# Mutating a nanobody against a MerR family regulator

One helical glutamate stood out on the target, a MerR family transcriptional regulator: the starting nanobody's CDR2 gathered around it, hydrogen bonding to it through a stretch of backbone. All structures and outcomes here were computed, and none was checked by experiment.

Target sequence: MHIGQFAERTGLSSRTLRHYEAIGLIPPTGRTEGGFRLYTEEDLRRLMTIRRMKALGYSTAEMGELLELLDVLEDEAADGERRQQARAALEARLDDARERREKLAAQVERADEFLGILQERLG

Starting nanobody: DVQLQESGGGLVQAGGSLRLSCAASGSTSNVYVMGWWRQAPGKEREFVARIGKFGIITLADSVKGRFTISIDSAENTLALQMNRLKPEDTAVYYCFAPDDNLYWGQGTQVTVSS

The predicted pose of the binder on its target:
């Protein structure tokens, strides 16, 4: 699928997608004869993962590390020690992700309180 | 900030080999991948190879089987071994290392004569 369609499905701008390719968060993509970028279903899954990490406030470096750790778990050539180390690192990152999720939940609660204030004033 | 210093470029005949090096210094703790891009005169910058912090390697199709990328984590030194070089490999080769910013080396010229 072309970059415009891909951006719509992922919710990311075309500029953001090109930036992620440039900094190595996603692999370089193939192009058609006309020069259009083509994205695979695997690319879609990777960008949806990036989208979820962005929602939790992860930095570019944190996202890059998380993506590579996930790749190590899927790499059939990786030995058991590397997979175990990646698993342990991901378990620590899961605890961090839970903490970030709790902070977001608190922010939603504060936002709901403000909406309530506005509704009373308009009401 | 990350500082990158390339070395190892030069002139070589087709079929020959070169080894590029890139030394990284400064605040490298957030660097999650290092790699190489190249730019031939009048062309857009082209991806060559990258290696992640945990050893996952990506190579451009045009260099698979000819180029090998490695990193010496003790020395913070990235290497690109380039074998069976072709005239179309002629370019300025740039080391890159992103974190929240994108850092580039100064570039090293590789010229492959026929």
């Amino acid at each position: 699928m072309h970059i415009g369609q891909f951006a719509e499905r992922t919710g990311l701008s075309s500029r953001t997608l090109r930036h992620y390719e440039a900094i190595g968060l996603i692999p370089p993509t193939g192009r058609t004869e006309g020069g259009f970028r083509l994205y695979t279903e695997e690319d879609l899954r990777r960008l949806m993962t990036i989208r979820r990490m962005k929602a939790l406030g992860y930095s570019t470096a944190e996202m890059g590390e998380l993506l590579e750790l996930l790749d190590v778990l899927e790499d059939e050539a990786a030995d058991g020690e590397r997979r175990q180390q990646a698993r342990a690192a991901l378990e620590a990152r899961l605890d961090d992700a839970r903490e970030r999720r709790e902070k977001l939940a608190a922010q939603v609660e504060r936002a709901d309180e403000f909406l309530g204030i506005l509704q009373e004033r308009l009401g | 900030d990350v500082q990158l210093q390339e070395s190892g470029g030069g002139l070589v005949q087709a079929g020959g080999s070169l080894r590029l090096s890139c030394a990284a210094s400064g605040s490298t703790s957030n660097v999650y991948v290092m790699g190489w891009w190249r730019q031939a005169p009048g062309k857009e910058r082209e991806f060559v190879a990258r290696i992640g912090k945990f050893g996952i390697i990506t190579l451009a199709d045009s260099v698979k089987g000819r180029f090998t990328i490695s990193i010496d984590s003790a020395e913070n030194t990235l290497a690109l071994q380039m074998n069976r070089l072709k005239p179309e490999d002629t370019a300025v080769y740039y080391c890159f290392a992103p974190d929240d910013n994108l850092y580039w080396g100064q570039g090293t010229q590789v010229t492959v004569s026929s």

Numbering runs sequentially along each chain, without an antibody scheme. That glutamate was Glu68, held by binder residues Lys53 through Ile56. From CDR1, Tyr32 lay against the target's Leu25, Thr60, Ala61 and Gly64, while CDR3 met its Ile23 and framework Phe47 rested on its Pro28. Each mutant was made from and compared with the parent, the best design up to that point.

## R50K

R50K, in CDR2, was predicted to be harmless. Arg50 had lain against target Gly24 and hydrogen bonded to its backbone, close to the like charge of target Arg46. Lysine kept the bond but gave up both the packing and that proximity, changes that may have cancelled. The parent stayed.

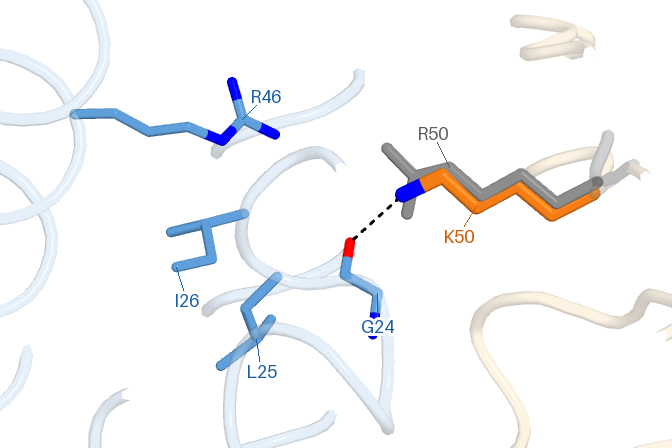
R50K beside target Gly24, Leu25, Ile26 and Arg46, with the old side chain gray, the new one orange and target residues blue. Here and below, any dashes link polar atoms that lie close in one sampled model; the text goes by what most predictions agree on, which may be fewer bonds.

## D99Y

The calculation was indifferent to D99Y in CDR3, and it was not kept. Aspartate and tyrosine alike only grazed target Thr60, so the ring found no new surface to cover.

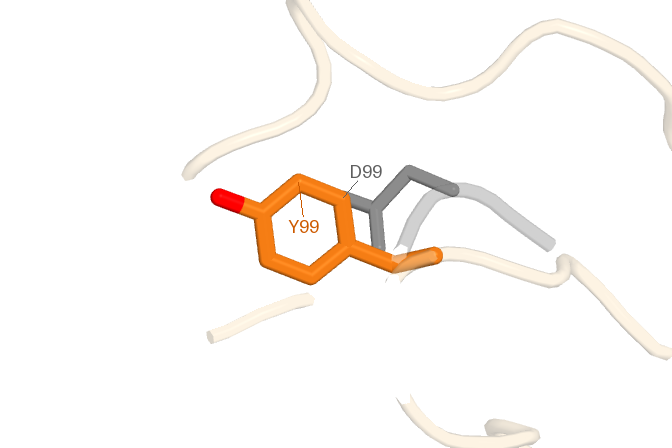
D99Y, with no target residue near enough to draw.

## S29D, P98I and D100A

Together, S29D in CDR1 and P98I and D100A in CDR3 were predicted to be harmful. In the parent, Ser29 had no lasting contact, Pro98 rested on target Ile23, and Asp100 skimmed target Ser59, Thr60 and Ala61. The mutant could not be placed reliably, leaving the responsible mutation unknown.

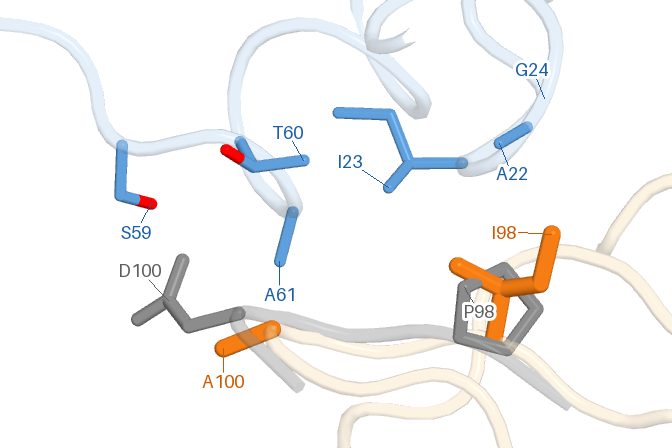
P98I and D100A near target Ile23, Ser59, Thr60 and Ala61.

## G52V, F54L and D100S

The mutant combining G52V and F54L in CDR2 with D100S was inferior by the score, and its position on the target was uncertain. Phe54 had covered target Glu65, Glu68 and Leu69, with Gly52 just reaching Glu68. Losing the ring or crowding the loop with valine could have mattered, as could changing Asp100.

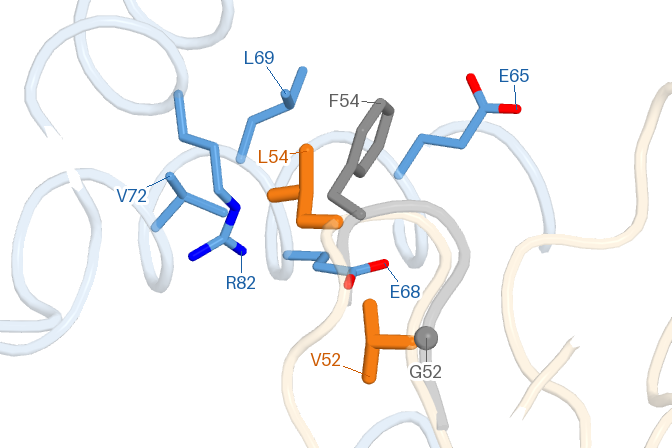
F54L and G52V, overlaid on the parent's pose, near target Glu65, Glu68 and Leu69.

## Y32P

Y32P was predicted to destabilize the complex. Besides its broad packing, Tyr32 had hydrogen bonded to the backbone of target Ile23. Proline lacks both the aromatic surface and the hydroxyl, and it constrains the main chain, which may explain why no dependable binding geometry emerged.

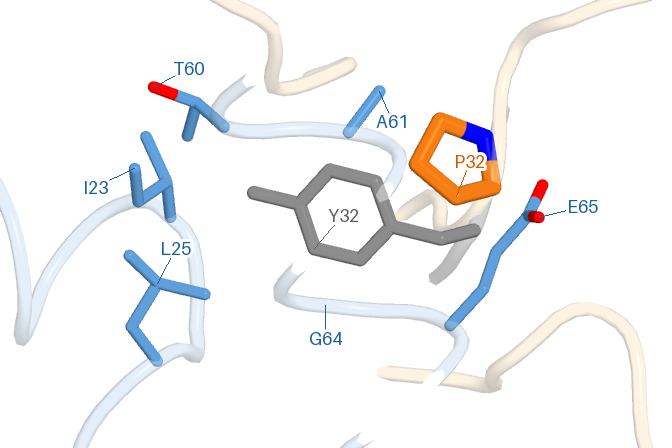
Y32P among target Ile23, Leu25, Thr60, Ala61 and Gly64.

## R50V

By the score, R50V was level with the parent, which was retained. Valine gave up the hydrogen bond to target Gly24 and merely brushed target Pro27, but it also removed a positive charge near target Arg46. Arginine apparently offered little net benefit in this setting.

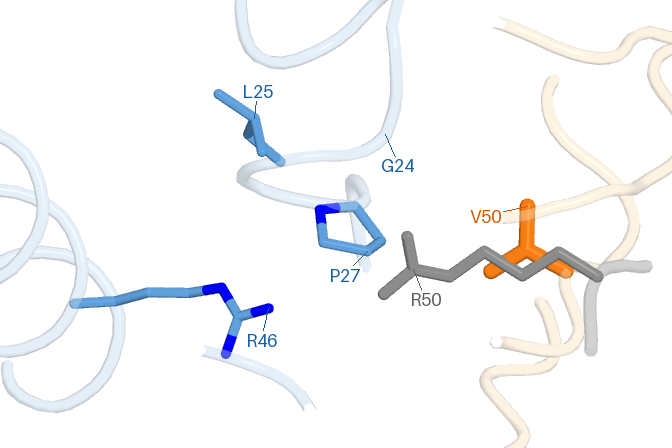
R50V near target Gly24, Pro27 and Arg46.

## V33I, G52D and P98L

The calculation disfavored V33I, G52D and P98L, one mutation in each CDR. Val33 had lightly touched target Ile23, where Pro98 also sat, and the mutant gave no trustworthy arrangement to compare. An aspartate near target Glu68 might have been repelled, though that mutation was not isolated.

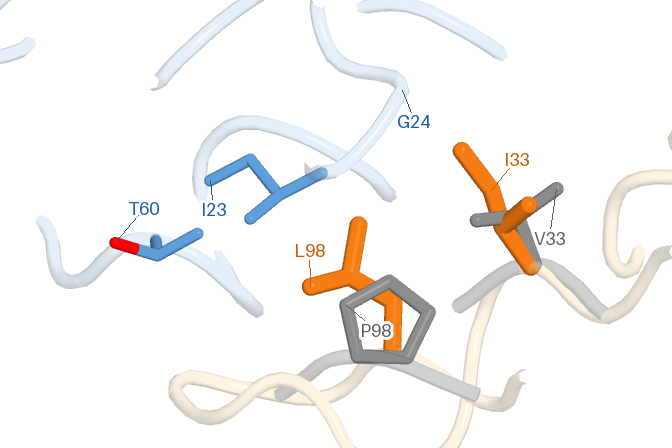
P98L and V33I, overlaid on the parent's pose, near target Ile23, Gly24 and Thr60.

## S29G

S29G was predicted to be neutral and was left behind. Neither serine nor glycine engaged the target consistently, as expected of a CDR1 position outside the interface.

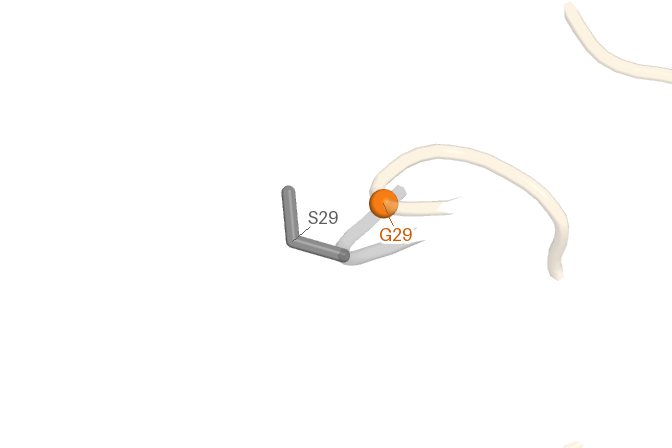
S29G, with no target residue within drawing range.

## N30L

N30L, also in CDR1, was neither favored nor disfavored. Asn30 had sat against target Ala61, which leucine scarcely reached, so that contact seemed dispensable. The starting design remained the parent.

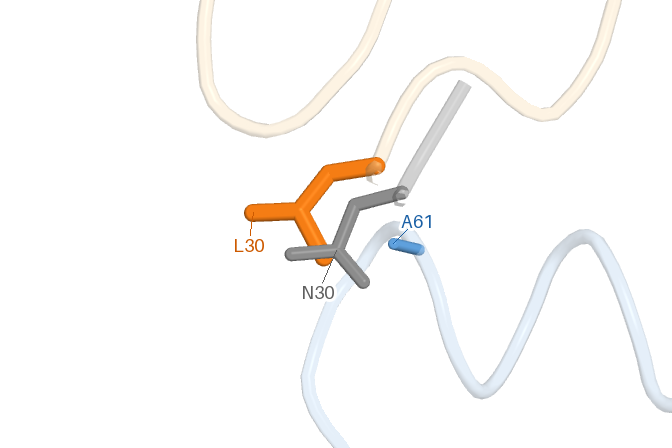
N30L beside target Ala61.

## L102D

L102D, in CDR3, was predicted to be helpful and was carried forward. Leucine had leaned on target Ile23, whereas aspartate only skimmed it and target His19, which hardly explained the gain.

The benefit may have come from a shift elsewhere. Binder Thr58 now met target Pro28, and binder Phe96 met Ile23. The binder's Arg50 also moved its hydrogen bond from the target backbone at Gly24 to that at Ile26, drawing away from target Arg46.

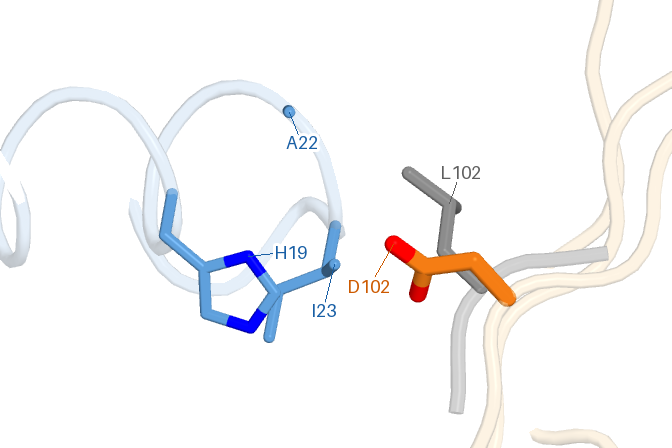
L102D near target His19, Ala22 and Ile23.

## Y32S

On this new parent, Y32S was predicted to be severely harmful. No credible placement remained. Serine retains a hydroxyl, but it was probably too short to reach the backbone of target Ile23 and too small to replace the ring between target Leu25 and the helix bearing Ala61 and Gly64.

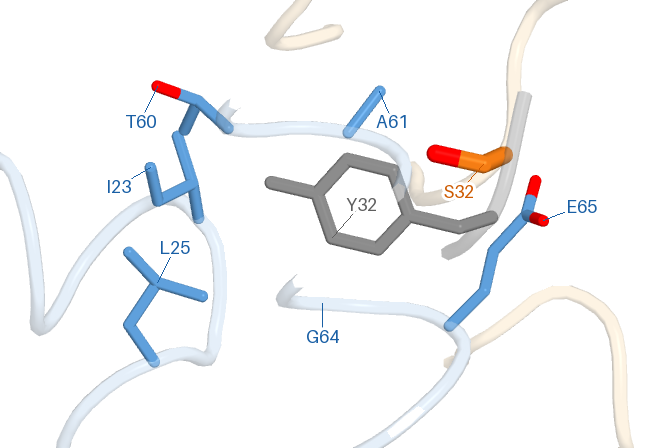
Y32S among target Ile23, Leu25, Ala61 and Gly64.

## D99S

D99S was superior by the score and joined L102D in the parent. Asp99 had no persistent contact here, and serine only brushed target Thr60. The contacts did not account for the improvement.

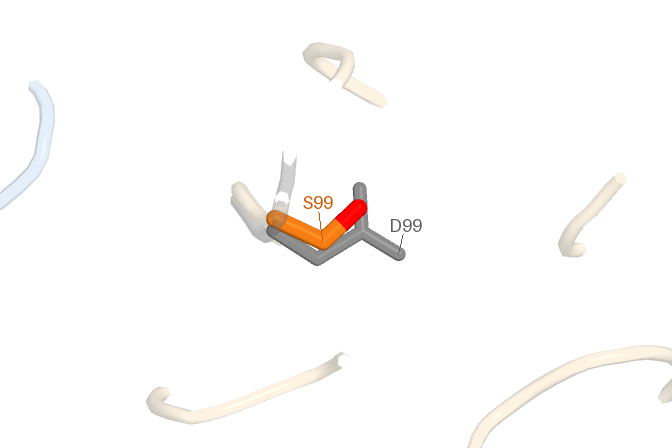
D99S, with no target residue close enough to show.

## I56T

I56T, in CDR2, left the predicted stability about unchanged, and the parent stood. Isoleucine had packed against target Glu68, Asp71 and Val72. Threonine kept the backbone bond and packing at Glu68, released the other residues, and added side-chain hydrogen bonds to target Glu68 and Arg82. It looked like an even trade of packing for polar contacts.

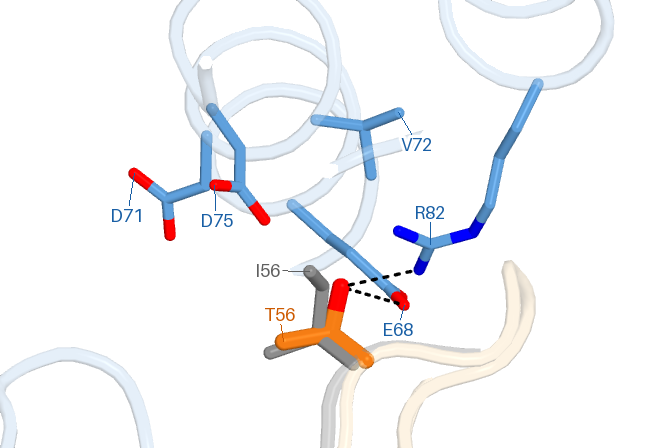
I56T near target Glu68, Asp71, Val72 and Arg82.

## V33L, I56T and P98A

Combining V33L, I56T and P98A was predicted to stabilize the complex, and all three were kept. Thr56 made the same trade as before, Leu33 grazed target Ile23 and Gly24, and Ala98 still rested on Ile23. New hydrogen bonds ran from binder Arg50 and Asp100 to the target backbone at Glu21 and Thr60, respectively. Since I56T alone had been neutral, the gain presumably needed one or both companions, perhaps to let the loops settle differently.

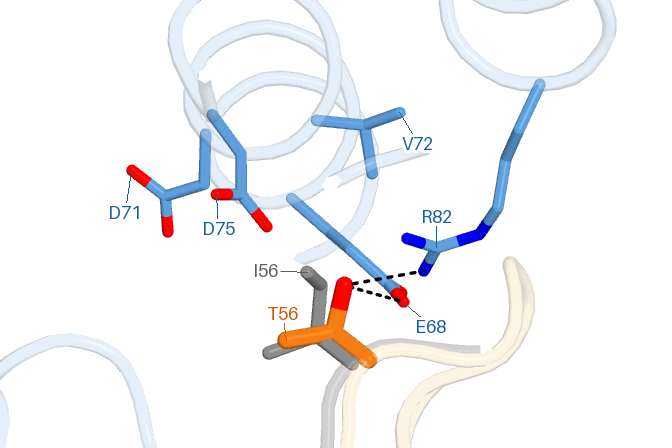
I56T in the triple mutant, near target Glu68, Asp71, Val72 and Arg82.

## L33I, R50E and D100Y

L33I with R50E and D100Y was strongly disfavored by the calculation, and no reliable complex emerged. Leu33 had made only light contact, but Arg50 had bonded to the target backbone at Glu21 and Ile26, and Asp100 to target Ser59 and the backbone of Thr60 and Ala61. Aspartate suits the exposed amides at the start of a helix, and glutamate cannot replace arginine as a donor, so either loss could have been costly.

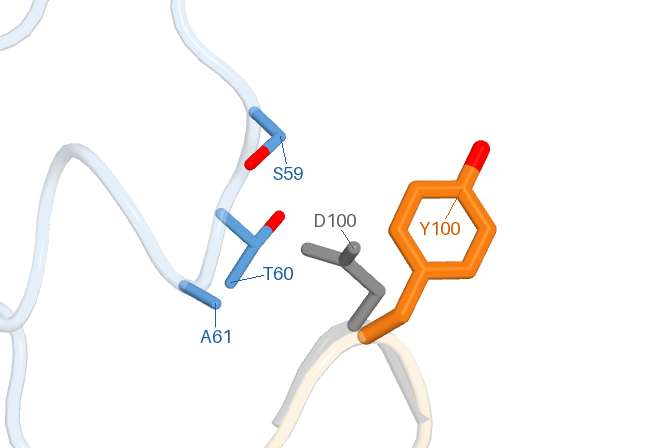
D100Y, overlaid on the parent's pose, beside target Ser59, Thr60 and Ala61.

## R50Y, G52R and D102S

The calculation favored R50Y, G52R and D102S, and this mutant became the parent. Tyr50 exchanged arginine's hydrogen bonds for packing against target Gly24 and Pro28, a loop surface suited to a flat ring. Where glycine had hardly touched, Arg52 lay along target Glu68 and formed a salt bridge with target Asp71, despite the target's Arg46 nearby.

Ser102 lost the hydrogen bond and packing that Asp102 had by then made with target His19, and binder Phe96 and Ala98 released target Ala22 and Ile23, respectively. The new CDR2 contacts plausibly outweighed these losses, although no mutation could be credited alone.

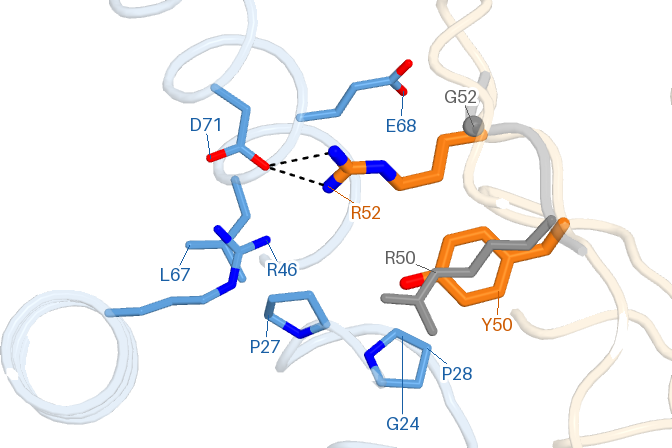
R50Y and G52R near target Gly24, Pro28, Arg46, Glu68 and Asp71.

## Y50R, R52G and T56R

The reversions Y50R and R52G, made with T56R, were far inferior by the score. Arg50 formed a salt bridge with target Glu68 but again approached target Arg46, and Arg56 paired with target Asp75. Gone were Tyr50's packing, the bridge to target Asp71, Thr56's hydrogen bonds, and the backbone bonds from binder Lys53 and Phe54 to Glu68. New salt bridges apparently could not make up for so much disruption.

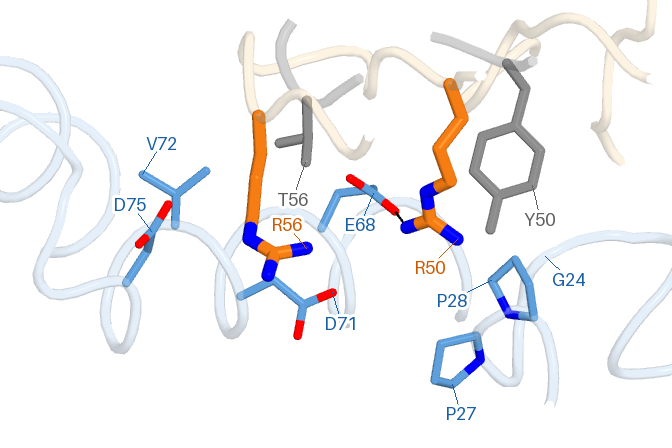
T56R and Y50R near target Gly24, Pro28, Glu68, Asp71 and Asp75.

## Y32H, Y50L and T58A

As a set, Y32H, Y50L and T58A were predicted to destabilize the complex. His32 kept the bond to target Ile23 but lost target Leu25 and Thr60. Leu50 held target Pro28 without Gly24, and Ala58 let go of Pro28. Binder Leu33, Trp37 and Phe47 gained packing, while other losses included Arg52's salt bridge and Asp100's bond to target Ser59. The smaller side chains seemed collectively to fit less well.

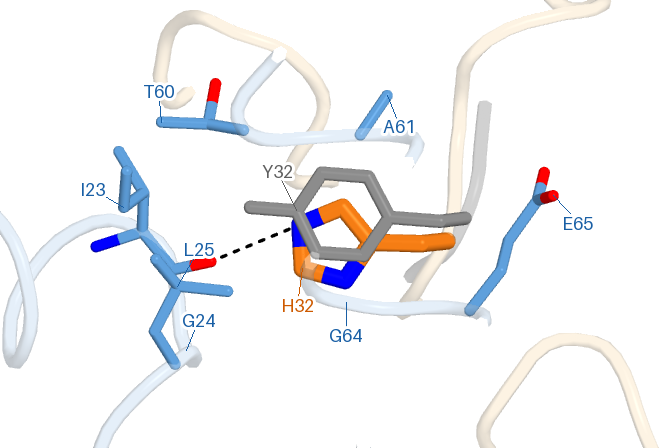
Y32H among target Ile23, Leu25, Thr60, Ala61 and Gly64.

## T56R

On its own, T56R was predicted to be harmful. Arginine kept the backbone bond to target Glu68, added packing on target Asp71 and Val72, and bridged to target Asp75. Binder Tyr50 and Arg52 also gained bonds to the target backbone. However, threonine's side-chain bonds to target Glu68 and Arg82 disappeared, as did Arg52's bridge to Asp71, and these were probably worth more.

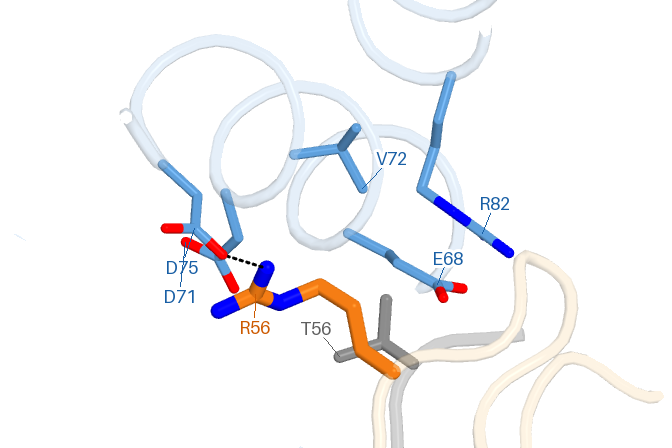
T56R near target Glu68, Asp71, Val72, Asp75 and Arg82.

## The resulting design

The best design carried V33L, R50Y, G52R, I56T, P98A, D99S and L102S. It was far superior to the start by the score, and its interface was predicted with confidence.

Its sequence: DVQLQESGGGLVQAGGSLRLSCAASGSTSNVYLMGWWRQAPGKEREFVAYIRKFGTITLADSVKGRFTISIDSAENTLALQMNRLKPEDTAVYYCFAASDNSYWGQGTQVTVSS

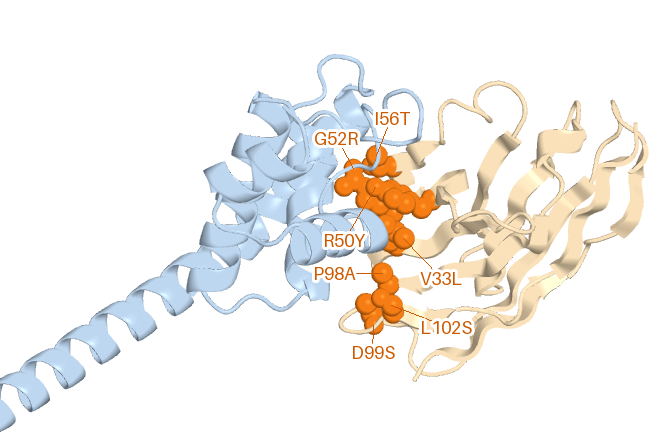
The whole final complex, with the target pale blue, the binder pale orange and side chains that differ from the start as orange spheres.

## What the target wanted

The predictions favored a CDR2 whose backbone, from Lys53 to Thr56, held target Glu68. Around that anchor, Lys53 paired with target Glu65, Phe54 covered the helix, Arg52 reached target Asp71, and Thr56 offered a small polar side chain to Glu68 and target Arg82. Isoleucine had served equally at binder position 56 in an earlier parent.

They also favored tyrosine at binder position 32, combining broad packing with a hydrogen bond. The best model placed binder aromatics Phe47, Tyr50 and Phe96 along the target's Ile23 to Pro28 stretch, and binder Asp100 at the helix beginning with target Thr60, although their separate contributions were not established.

Single mutations at binder positions 29 and 30 made little difference. The calculations argued against shrinking Tyr32 or putting arginine at position 56 and, less directly, against combinations that replaced Phe54 or Asp100. An added salt bridge was not predicted to pay when it came at the expense of the network around target Glu68.